The surface that the binder covers is made mostly of loops and strand edges, with a little helix at its rim, and it sets greasy patches beside charged ones. It belongs to galactoside O-acetyltransferase from Solidesulfovibrio, an enzyme that transfers an acetyl group from acetyl-CoA to galactosides. The sequence used may be one domain of the protein.

Target sequence: MPLPPVPRLLKALRSLLRFAAAHCPVHGVRVALLRRSGIHIGPRAYVNLGFVAVDGFRPGLVSIGEEASLAPGVALVGEASPNNSFLGRRYDVIRRAPVVISDGAWLGVNAVVLPGVTVGRGAIVGAGAVVTRDVPDFAIAAGVPARVIGDVRDRPKRGNDVR

The binder is a nanobody, a single antibody domain that usually makes contact through three variable loops, CDR1 to CDR3, carried on a framework.

Starting binder sequence: QVQLVESGGGLVQAGGSLRLSCAASESIISRYNMGWFRQAPGPEREFVATIRSSSGSTYYRNSVKGRFTISRDNAKNTVYLQMNNMKPEDTAVYYCAAWLSALDSEYLRYEYWGQGTQVTVSS

In silico complex, binder last:
Amino acid sequence: MPLPPVPRLLKALRSLLRFAAAHCPVHGVRVALLRRSGIHIGPRAYVNLGFVAVDGFRPGLVSIGEEASLAPGVALVGEASPNNSFLGRRYDVIRRAPVVISDGAWLGVNAVVLPGVTVGRGAIVGAGAVVTRDVPDFAIAAGVPARVIGDVRDRPKRGNDVR
Amino acid sequence: QVQLVESGGGLVQAGGSLRLSCAASESIISRYNMGWFRQAPGPEREFVATIRSSSGSTYYRNSVKGRFTISRDNAKNTVYLQMNNMKPEDTAVYYCAAWLSALDSEYLRYEYWGQGTQVTVSS
Repeated sequence: MPLPPVPRLLKALRSLLRFAAAHCPVHGVRVALLRRSGIHIGPRAYVNLGFVAVDGFRPGLVSIGEEASLAPGVALVGEASPNNSFLGRRYDVIRRAPVVISDGAWLGVNAVVLPGVTVGRGAIVGAGAVVTRDVPDFAIAAGVPARVIGDVRDRPKRGNDVR
Repeated sequence: QVQLVESGGGLVQAGGSLRLSCAASESIISRYNMGWFRQAPGPEREFVATIRSSSGSTYYRNSVKGRFTISRDNAKNTVYLQMNNMKPEDTAVYYCAAWLSALDSEYLRYEYWGQGTQVTVSS
């Protein structure tokens, strides 16, 4: 059964919160506004300016885990819909599915994550990557479409790394 | 058309346990990512747990990790959420979901959601 439409009043309120967040330079306030707009954001996550969630303002489609780091311009797409285009009325082209950024994941500048994708715990997504499939825990994924190119656990540890 | 039906909700005392079931009307749980989401009064709907079709890997929101376990039984076409050591903040309507990632879709239907089951934890 598909999700019901978001009531127009709630959509307008969430849209205003997203607009305010997009122009707020104070990180703590930006995250609070994003949370109020329906995005789950775990403790100590960092969400840079330029972040876009495309979720039709439906709570729960976009989740960002504890200590995840989203560089500027990251887009998380939980709902891909052509809005006014006849394509949505005529063909089955709408994609709606949860996007989950797991704890500690790091997404590079302008990375894009498509509907239904989970980026695993501690995974790294390269700048400009378009993530079309799940990224395993601790994997390094890059490119368009993104491919796994390594594992962060194969990288040298820092001398004072405490985990 | 595939339907997801949640059951097992109800009232439980703090510290207690419940097991939720999500039965699918068709054999899909081996090919779809499955998960549980919840919506409490006031707060946003939030991710709870997921089990991935390809790897069987599980992911949990931090606040339920160690207390909740998601599992699947492909023979019964059912996904479970075992909820232990429950707290009043776990009170919510719990929704089962099934979905494919964007490029895996050869299927006509990309996502499915259940109608929800109420879980109430009294203090």

Residues are numbered in order along each chain shown, not by an antibody scheme. The structures here are computer predictions, and each outcome is a computed judgment of the modelled interface, not a laboratory measurement.

In the starting model, binder CDR3 does much of the work. Trp99 lies against target Ala97, Pro98 and Gly116, Asp104 forms a salt bridge with target Arg133, and Tyr110 covers target Arg95. From CDR2, binder Arg52 pairs with target Asp134 and Tyr59 rests on target Thr118. Binder framework residues Phe37, Arg45, Phe47 and Trp113 add contacts around the edge.

## Trial 1: L103A

Leu103 sits in binder CDR3, where its side chain rests on target Thr132. The mutation trims it to alanine. The variant ranks better than the start and becomes the running best. Ala103 now pairs backbone to backbone with Thr132 and also touches target Arg133. A likely reason is size: the smaller side chain may let the loop sit closer.

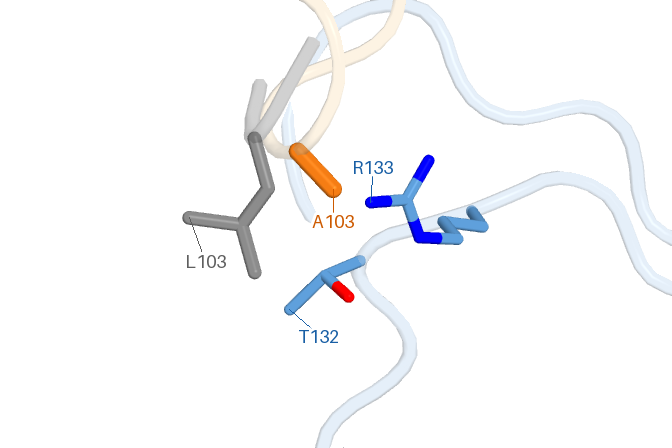
L103A in close-up, with the old side chain gray, the new one orange and target residues Thr132 and Arg133 blue. Here and below, any dashes link polar atoms that lie close in one sampled model; the text counts only contacts that most of the models share.

## Trial 2: Y59L/A102N

In the running best, binder Tyr59 (CDR2) touches target Ser102, Thr118 and Gly120 and hydrogen-bonds with Asp137. Ala102 (CDR3) meets target Leu114 and pairs through its backbone with Pro115. Changed together, they give a variant that is less likely to bind, by the model, so the running best stays. Leu59 reaches only target Val100, while Asn102 keeps both of Ala102's contacts. Losing the aromatic ring and hydroxyl at 59 may matter, but the pair does not isolate it.

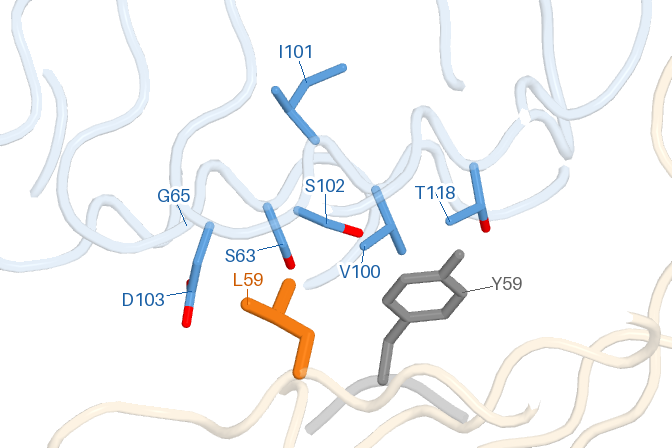
Y59L beside target residues Ser63, Gly65, Val100, Ile101, Ser102, Asp103 and Thr118.

## Trial 3: S101K

Ser101, in binder CDR3, lightly brushes target Pro115, Gly116, Val117, Thr132 and Arg133. Lysine is longer and positively charged. The model predicts a large loss, and the mutation is dropped. The placement of the variant is too uncertain to read new contacts from it. Extra bulk in a close-fitting spot, or positive charge near Arg133, could be the problem.

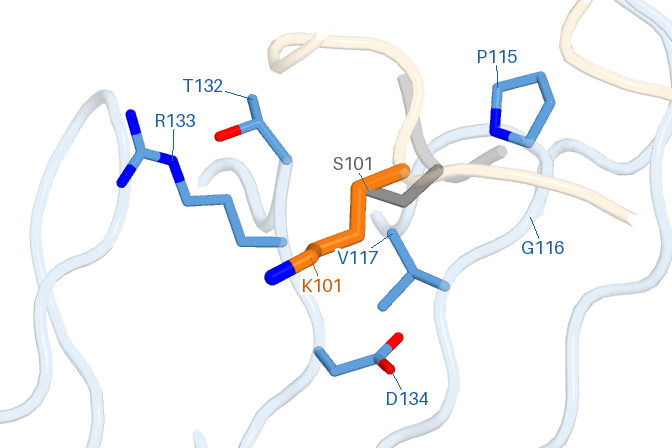
S101K beside target residues Pro115, Gly116, Val117, Thr132, Arg133 and Asp134.

## Trial 4: R52G/Y107R

Binder Arg52 (CDR2) has a salt bridge with target Asp134 and hydrogen bonds to Thr118 and the backbone of Gly116. Tyr107 (CDR3) only grazes target Asp92 and Arg95. With both replaced, the variant ranks about level with the running best, which is kept. Neither new residue holds a steady contact. Elsewhere, binder Asn33 now bonds to the backbone of Gly116 and Ser57 to Asp137, which may offset what Arg52 gave up.

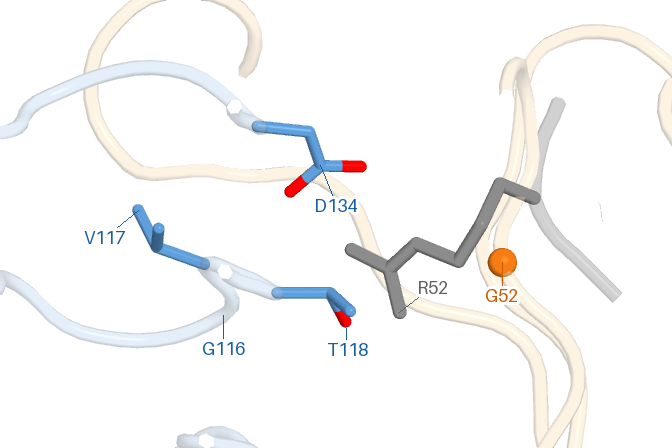
R52G beside target residues Gly116, Val117, Thr118 and Asp134.

## Trial 5: S101T/A103S

Both positions are in binder CDR3: Ser101 skims the target around Gly116 and Val117, and Ala103 pairs with the backbone of Thr132 and touches Arg133. The double mutation ranks far worse, so neither change is carried forward. Thr101 settles on Gly116 and Val117, and Ser103 hydrogen-bonds through its side chain to Arg133 and the backbone of Thr132. Yet binder Asp104 loses its salt bridge with Arg133, a plausible cost that the added bonds do not repay.

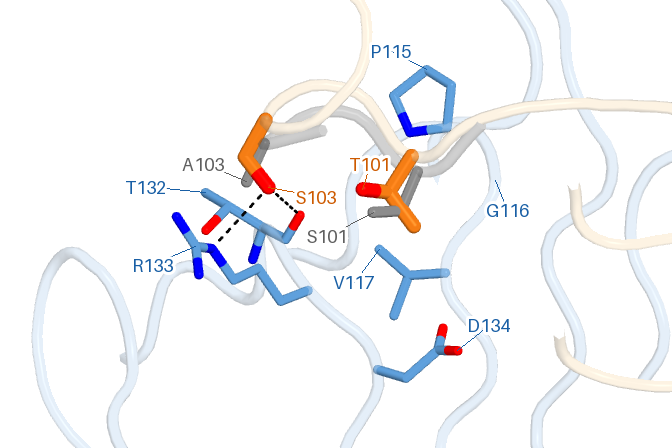
S101T and A103S beside target residues Pro115, Gly116, Val117, Thr132, Arg133 and Asp134.

## Trial 6: Y110R

Tyr110, late in binder CDR3, lays its ring against target Arg95. Arginine replaces it here. The mutation is predicted to weaken binding, and the running best stands. Arg110 gains a hydrogen bond to the backbone of target Ile94 and still touches Arg95, but two positive charges now sit close together. Their repulsion probably outweighs the new bond.

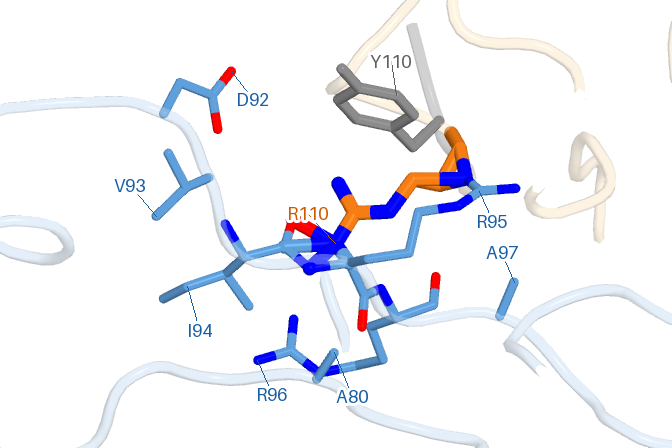
Y110R beside target residues Ala80, Asp92, Val93, Ile94, Arg95, Arg96 and Ala97.

## Trial 7: T50H/S105D

Binder Thr50 (CDR2) has no steady contact with the target, and Ser105 (CDR3) just skims Arg95. Mutating both gives a variant that ranks worse, and the running best does not change. His50 makes only slight contact with target Thr118, and Asp105 makes no lasting one, despite its charge being opposite to that of Arg95. Binder Tyr59 also leaves Ser102. These small shifts do not clearly explain the loss.

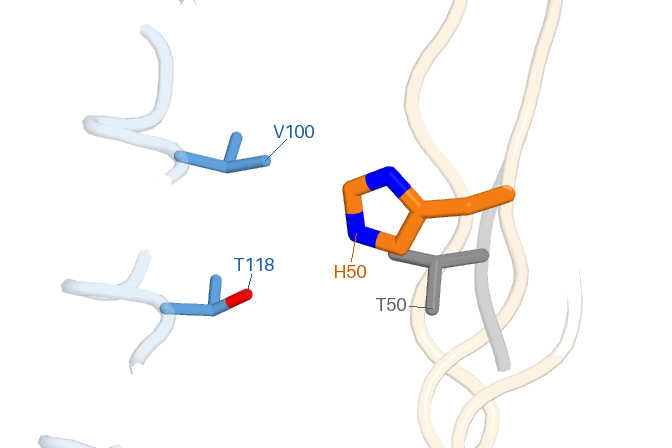
T50H beside target residues Val100 and Thr118.

## Trial 8: W99V

Trp99, in binder CDR3, spreads over target Ala97, Pro98 and Gly116, and its side chain hydrogen-bonds to the backbone of Gly116. Valine is much smaller. By the model, the variant is far less likely to bind, and tryptophan stays. No trustworthy placement emerges for Val99. Valine has neither the broad ring nor a polar side-chain group to make that bond, which is the likely reason.

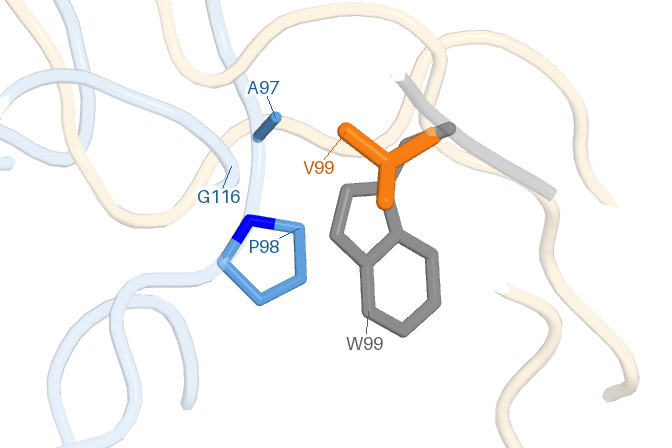
W99V, laid onto the earlier design's pose, beside target residues Ala97, Pro98 and Gly116.

## Trial 9: D104W

Asp104 in binder CDR3 forms a salt bridge with target Arg133. Tryptophan swaps a small negative side chain for a large, uncharged one. A large predicted loss follows, and aspartate is retained. The model cannot place the variant with confidence, but Trp104 has no charge with which to answer Arg133, and that probably counts heavily.

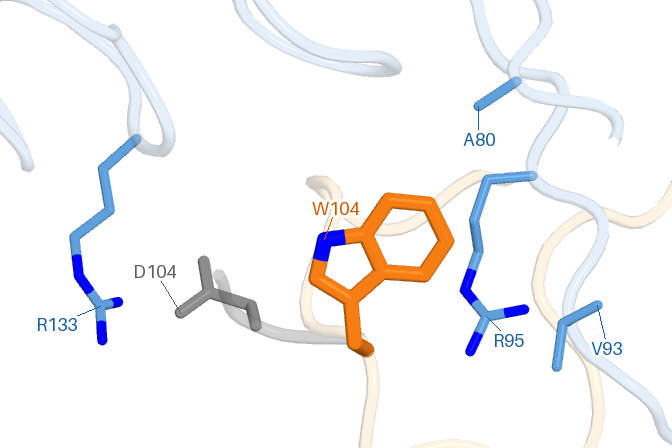
D104W, laid onto the earlier design's pose, beside target residues Ala80, Val93, Arg95 and Arg133.

## Trial 10: S101V/D104W

This trial pairs the same tryptophan at 104 with valine at 101, where binder Ser101 lightly meets the target between Pro115 and Arg133. Again the variant ranks far worse than the running best, which is unchanged. Trp104 lands on target Val93 and Arg95, Val101 still makes only light contact, and the whole binder shifts. Binder Ala102 leaves Leu114, and Tyr59 loses its bond with Asp137. The missing charge at 104 is again a likely cause; the effect of Val101 cannot be separated.

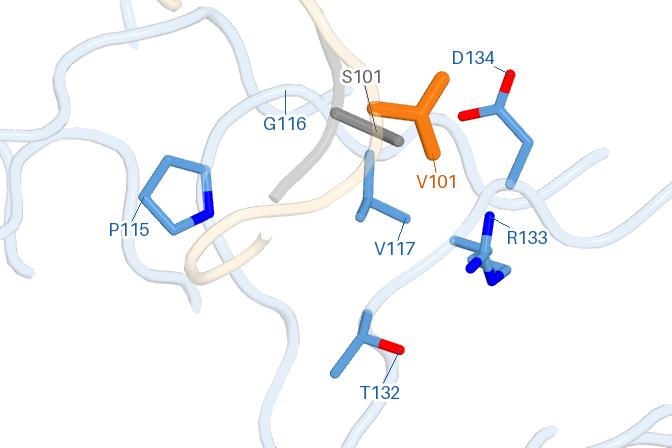
S101V beside target residues Pro115, Gly116, Val117, Thr132, Arg133 and Asp134.

## Trial 11: R52L/Y107W

Binder Arg52 still holds target Asp134, Thr118 and the backbone of Gly116, and Tyr107 still grazes Asp92 and Arg95. Leucine and tryptophan replace them. The pair is predicted to weaken binding and is set aside. Leu52 touches Thr118 and Asp134 but cannot form a salt bridge, and Trp107 finds no steady partner. The lost salt bridge is not a full explanation, since R52G/Y107R lost it too and ranked level.

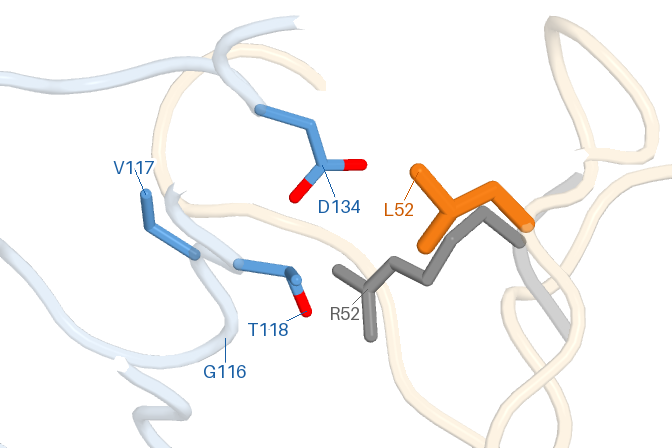
R52L beside target residues Gly116, Val117, Thr118 and Asp134.

## Trial 12: Y59F/E106K

Binder Tyr59 touches target Ser102, Thr118 and Gly120 and bonds with Asp137; Glu106 (CDR3) barely meets Arg95. Phenylalanine keeps the ring but drops the hydroxyl, while lysine reverses the charge at 106. The double mutant ranks better and becomes the new running best, so both changes carry forward. Phe59 now covers target Ser63, Gly65, Val100 and Ser102. Lys106 has no steady contact. Asn33 gains a bond with Asp134, and Arg45 one to the backbone of Pro2. The less polar ring may suit the surface near Val100, but credit cannot be divided between the two mutations.

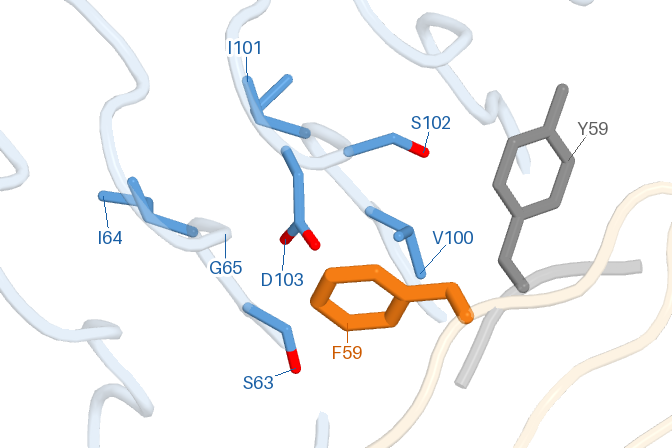
Y59F beside target residues Ser63, Ile64, Gly65, Val100, Ile101, Ser102 and Asp103.

## Trial 13: F59L

Phe59 in binder CDR2 now spans target Ser63, Gly65, Val100 and Ser102. This trial changes it alone, to leucine. The model foresees a large loss, and phenylalanine stays. Leu59 retains only the contact with Val100. Both side chains are greasy, so the likely difference is the reach of the flat aromatic ring.

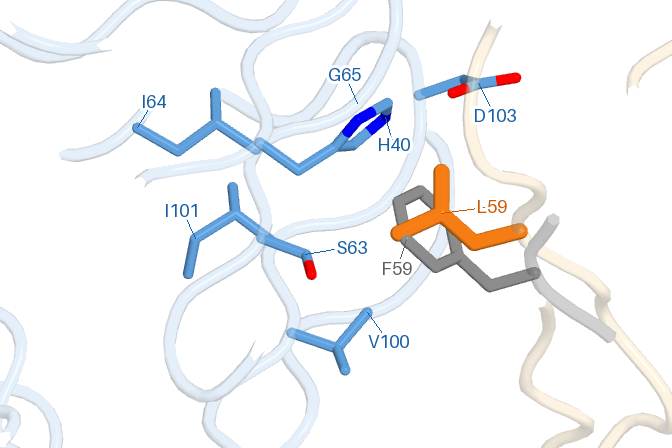
F59L beside target residues His40, Ser63, Ile64, Gly65, Val100, Ile101 and Asp103.

## Trial 14: R52I/A103Y

In the current running best, binder Arg52 has a salt bridge with target Asp137, touches Asp134 and bonds to the backbone of Val135. Ala103 pairs with the backbone of Thr132 and touches Arg133. Together the mutations rank far worse and are not kept. Ile52 touches only Thr118. Tyr103 keeps the backbone pairing but spreads onto Arg95, Leu114 and Pro115. Lost charge at 52 and added bulk at 103 may both contribute.

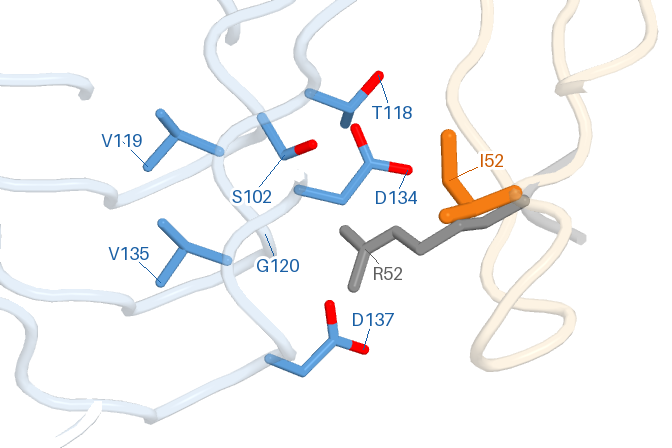
R52I beside target residues Ser102, Thr118, Val119, Gly120, Asp134, Val135 and Asp137.

## Trial 15: N33T/S101L

Asn33, in binder CDR1, hydrogen-bonds with target Asp134. Ser101 touches Val117 and Arg133, and its side chain bonds to the backbone of Thr132. The double mutation is far less likely to bind, by the model, and the running best holds. No dependable pose is available for either new residue. Leucine cannot make serine's side-chain hydrogen bond, which may be part of the cost, but the share due to Thr33 is unknown.

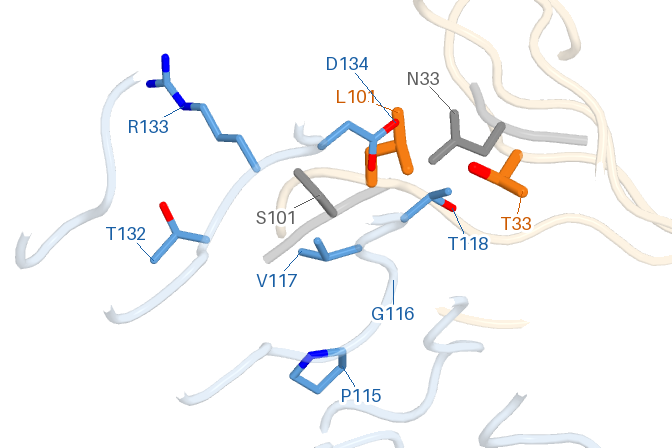
S101L and N33T beside target residues Pro115, Gly116, Val117, Thr118, Thr132, Arg133 and Asp134.

## Trial 16: F59Y/A103L

This trial puts back two side chains from the start: tyrosine at 59, where binder Phe59 covers target Ser63, Gly65, Val100 and Ser102, and leucine at 103, where Ala103 pairs with Thr132 and touches Arg133. The result is a large predicted loss, so both positions stay as they are. Tyr59 keeps only Ser102, and Leu103 has no steady contact. Binder Arg45 also leaves Pro2 and Leu3. Leucine's bulk may disturb the loop, but the trial cannot apportion the blame.

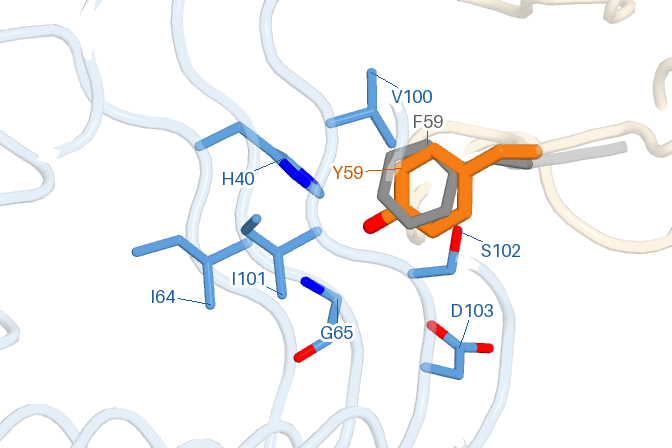
F59Y beside target residues His40, Ile64, Gly65, Val100, Ile101, Ser102 and Asp103.

## Trial 17: W99V

The valine mutation at 99 returns, now on the newer running best. Binder Trp99 still covers target Ala97, Pro98 and Gly116 and bonds to the backbone of Gly116. The variant again ranks far worse, leaving tryptophan in place. Once more its pose is too uncertain to read. The same inference holds: valine is too small to cover this patch and cannot replace the side-chain bond.

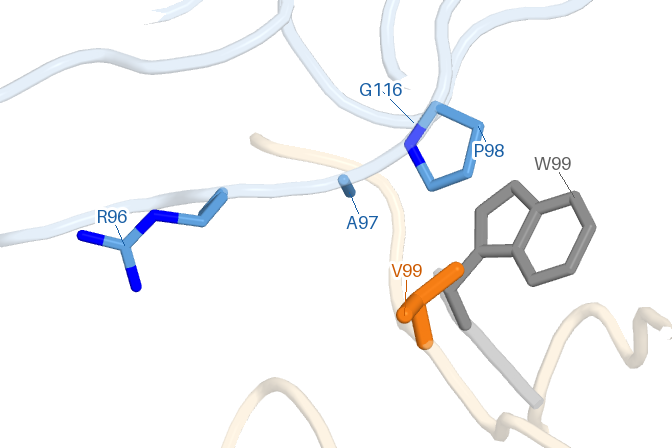
W99V beside target residues Arg96, Ala97, Pro98 and Gly116.

## Trial 18: A103L

Here leucine at 103 is tested alone. Binder Ala103 pairs backbone to backbone with target Thr132 and touches Arg133. The mutation is predicted to weaken binding by a wide margin, and alanine remains. Leu103 touches Thr132 but loses the backbone pairing, and neighboring Ser101 loses its contacts with Val117 and the backbone of Thr132. The larger side chain probably props the loop away from its close fit.

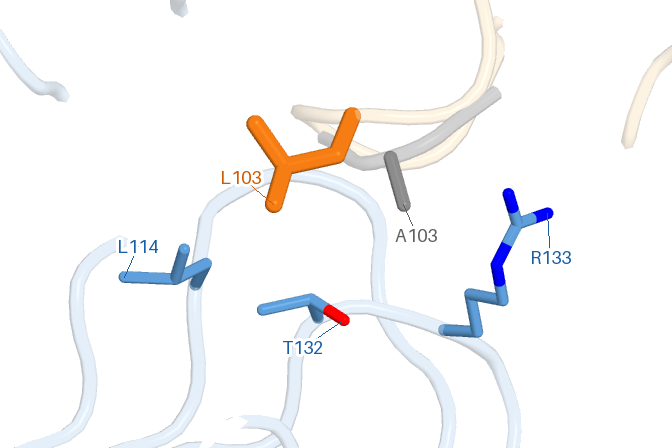
A103L beside target residues Leu114, Thr132 and Arg133.

## The best design overall

The best design is the one from trial 12, which carries L103A, Y59F and E106K. It ranks far better than the start, by the model, though confidence in its predicted interface is only moderate.

Final binder sequence: QVQLVESGGGLVQAGGSLRLSCAASESIISRYNMGWFRQAPGPEREFVATIRSSSGSTFYRNSVKGRFTISRDNAKNTVYLQMNNMKPEDTAVYYCAAWLSAADSKYLRYEYWGQGTQVTVSS

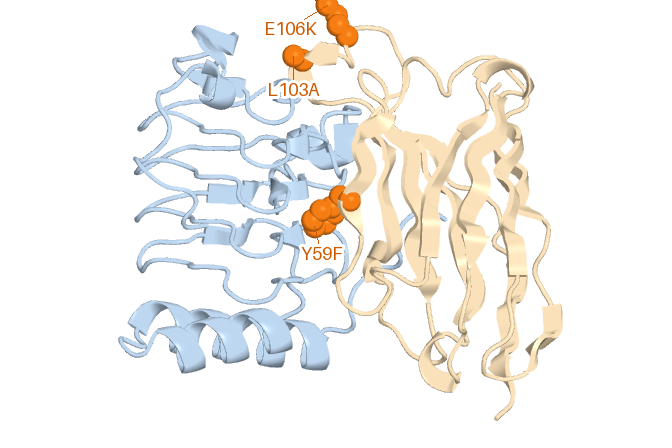
The whole final complex, target pale blue and binder pale orange, with the side chains that differ from the start as orange spheres.

## What this target wants from a binder

The predictions favor a closely fitted CDR3. Position 99 wants a broad aromatic that can also hydrogen-bond: tryptophan covers target Ala97, Pro98 and Gly116, and valine fails there twice. Position 103 favors alanine, small enough for backbone pairing with Thr132; leucine alone costs a great deal, while serine and tyrosine were tried only in losing pairs. Position 101 favors serine. Lysine alone does badly, and threonine, valine and leucine all appear in poor pairs, so bulk looks unwelcome but is not proven to be the cause.

Charge matters too. Position 104 wants a negative side chain facing target Arg133, and tryptophan alone is a large loss. At 110, tyrosine against Arg95 is favored over arginine, which brings like charges together.

In CDR2, position 59 favors phenylalanine over leucine for its wide contact around Val100. Its edge over tyrosine is less certain, because that gain arrived together with E106K. Arginine at 52 reaches target acids, but its value is unsettled: glycine ranked level in one pair, while leucine and isoleucine sat in losing ones.

The framework contacts, such as binder Arg45 and Trp113 near target Pro2 and Leu3, were never mutated, so their importance remains open.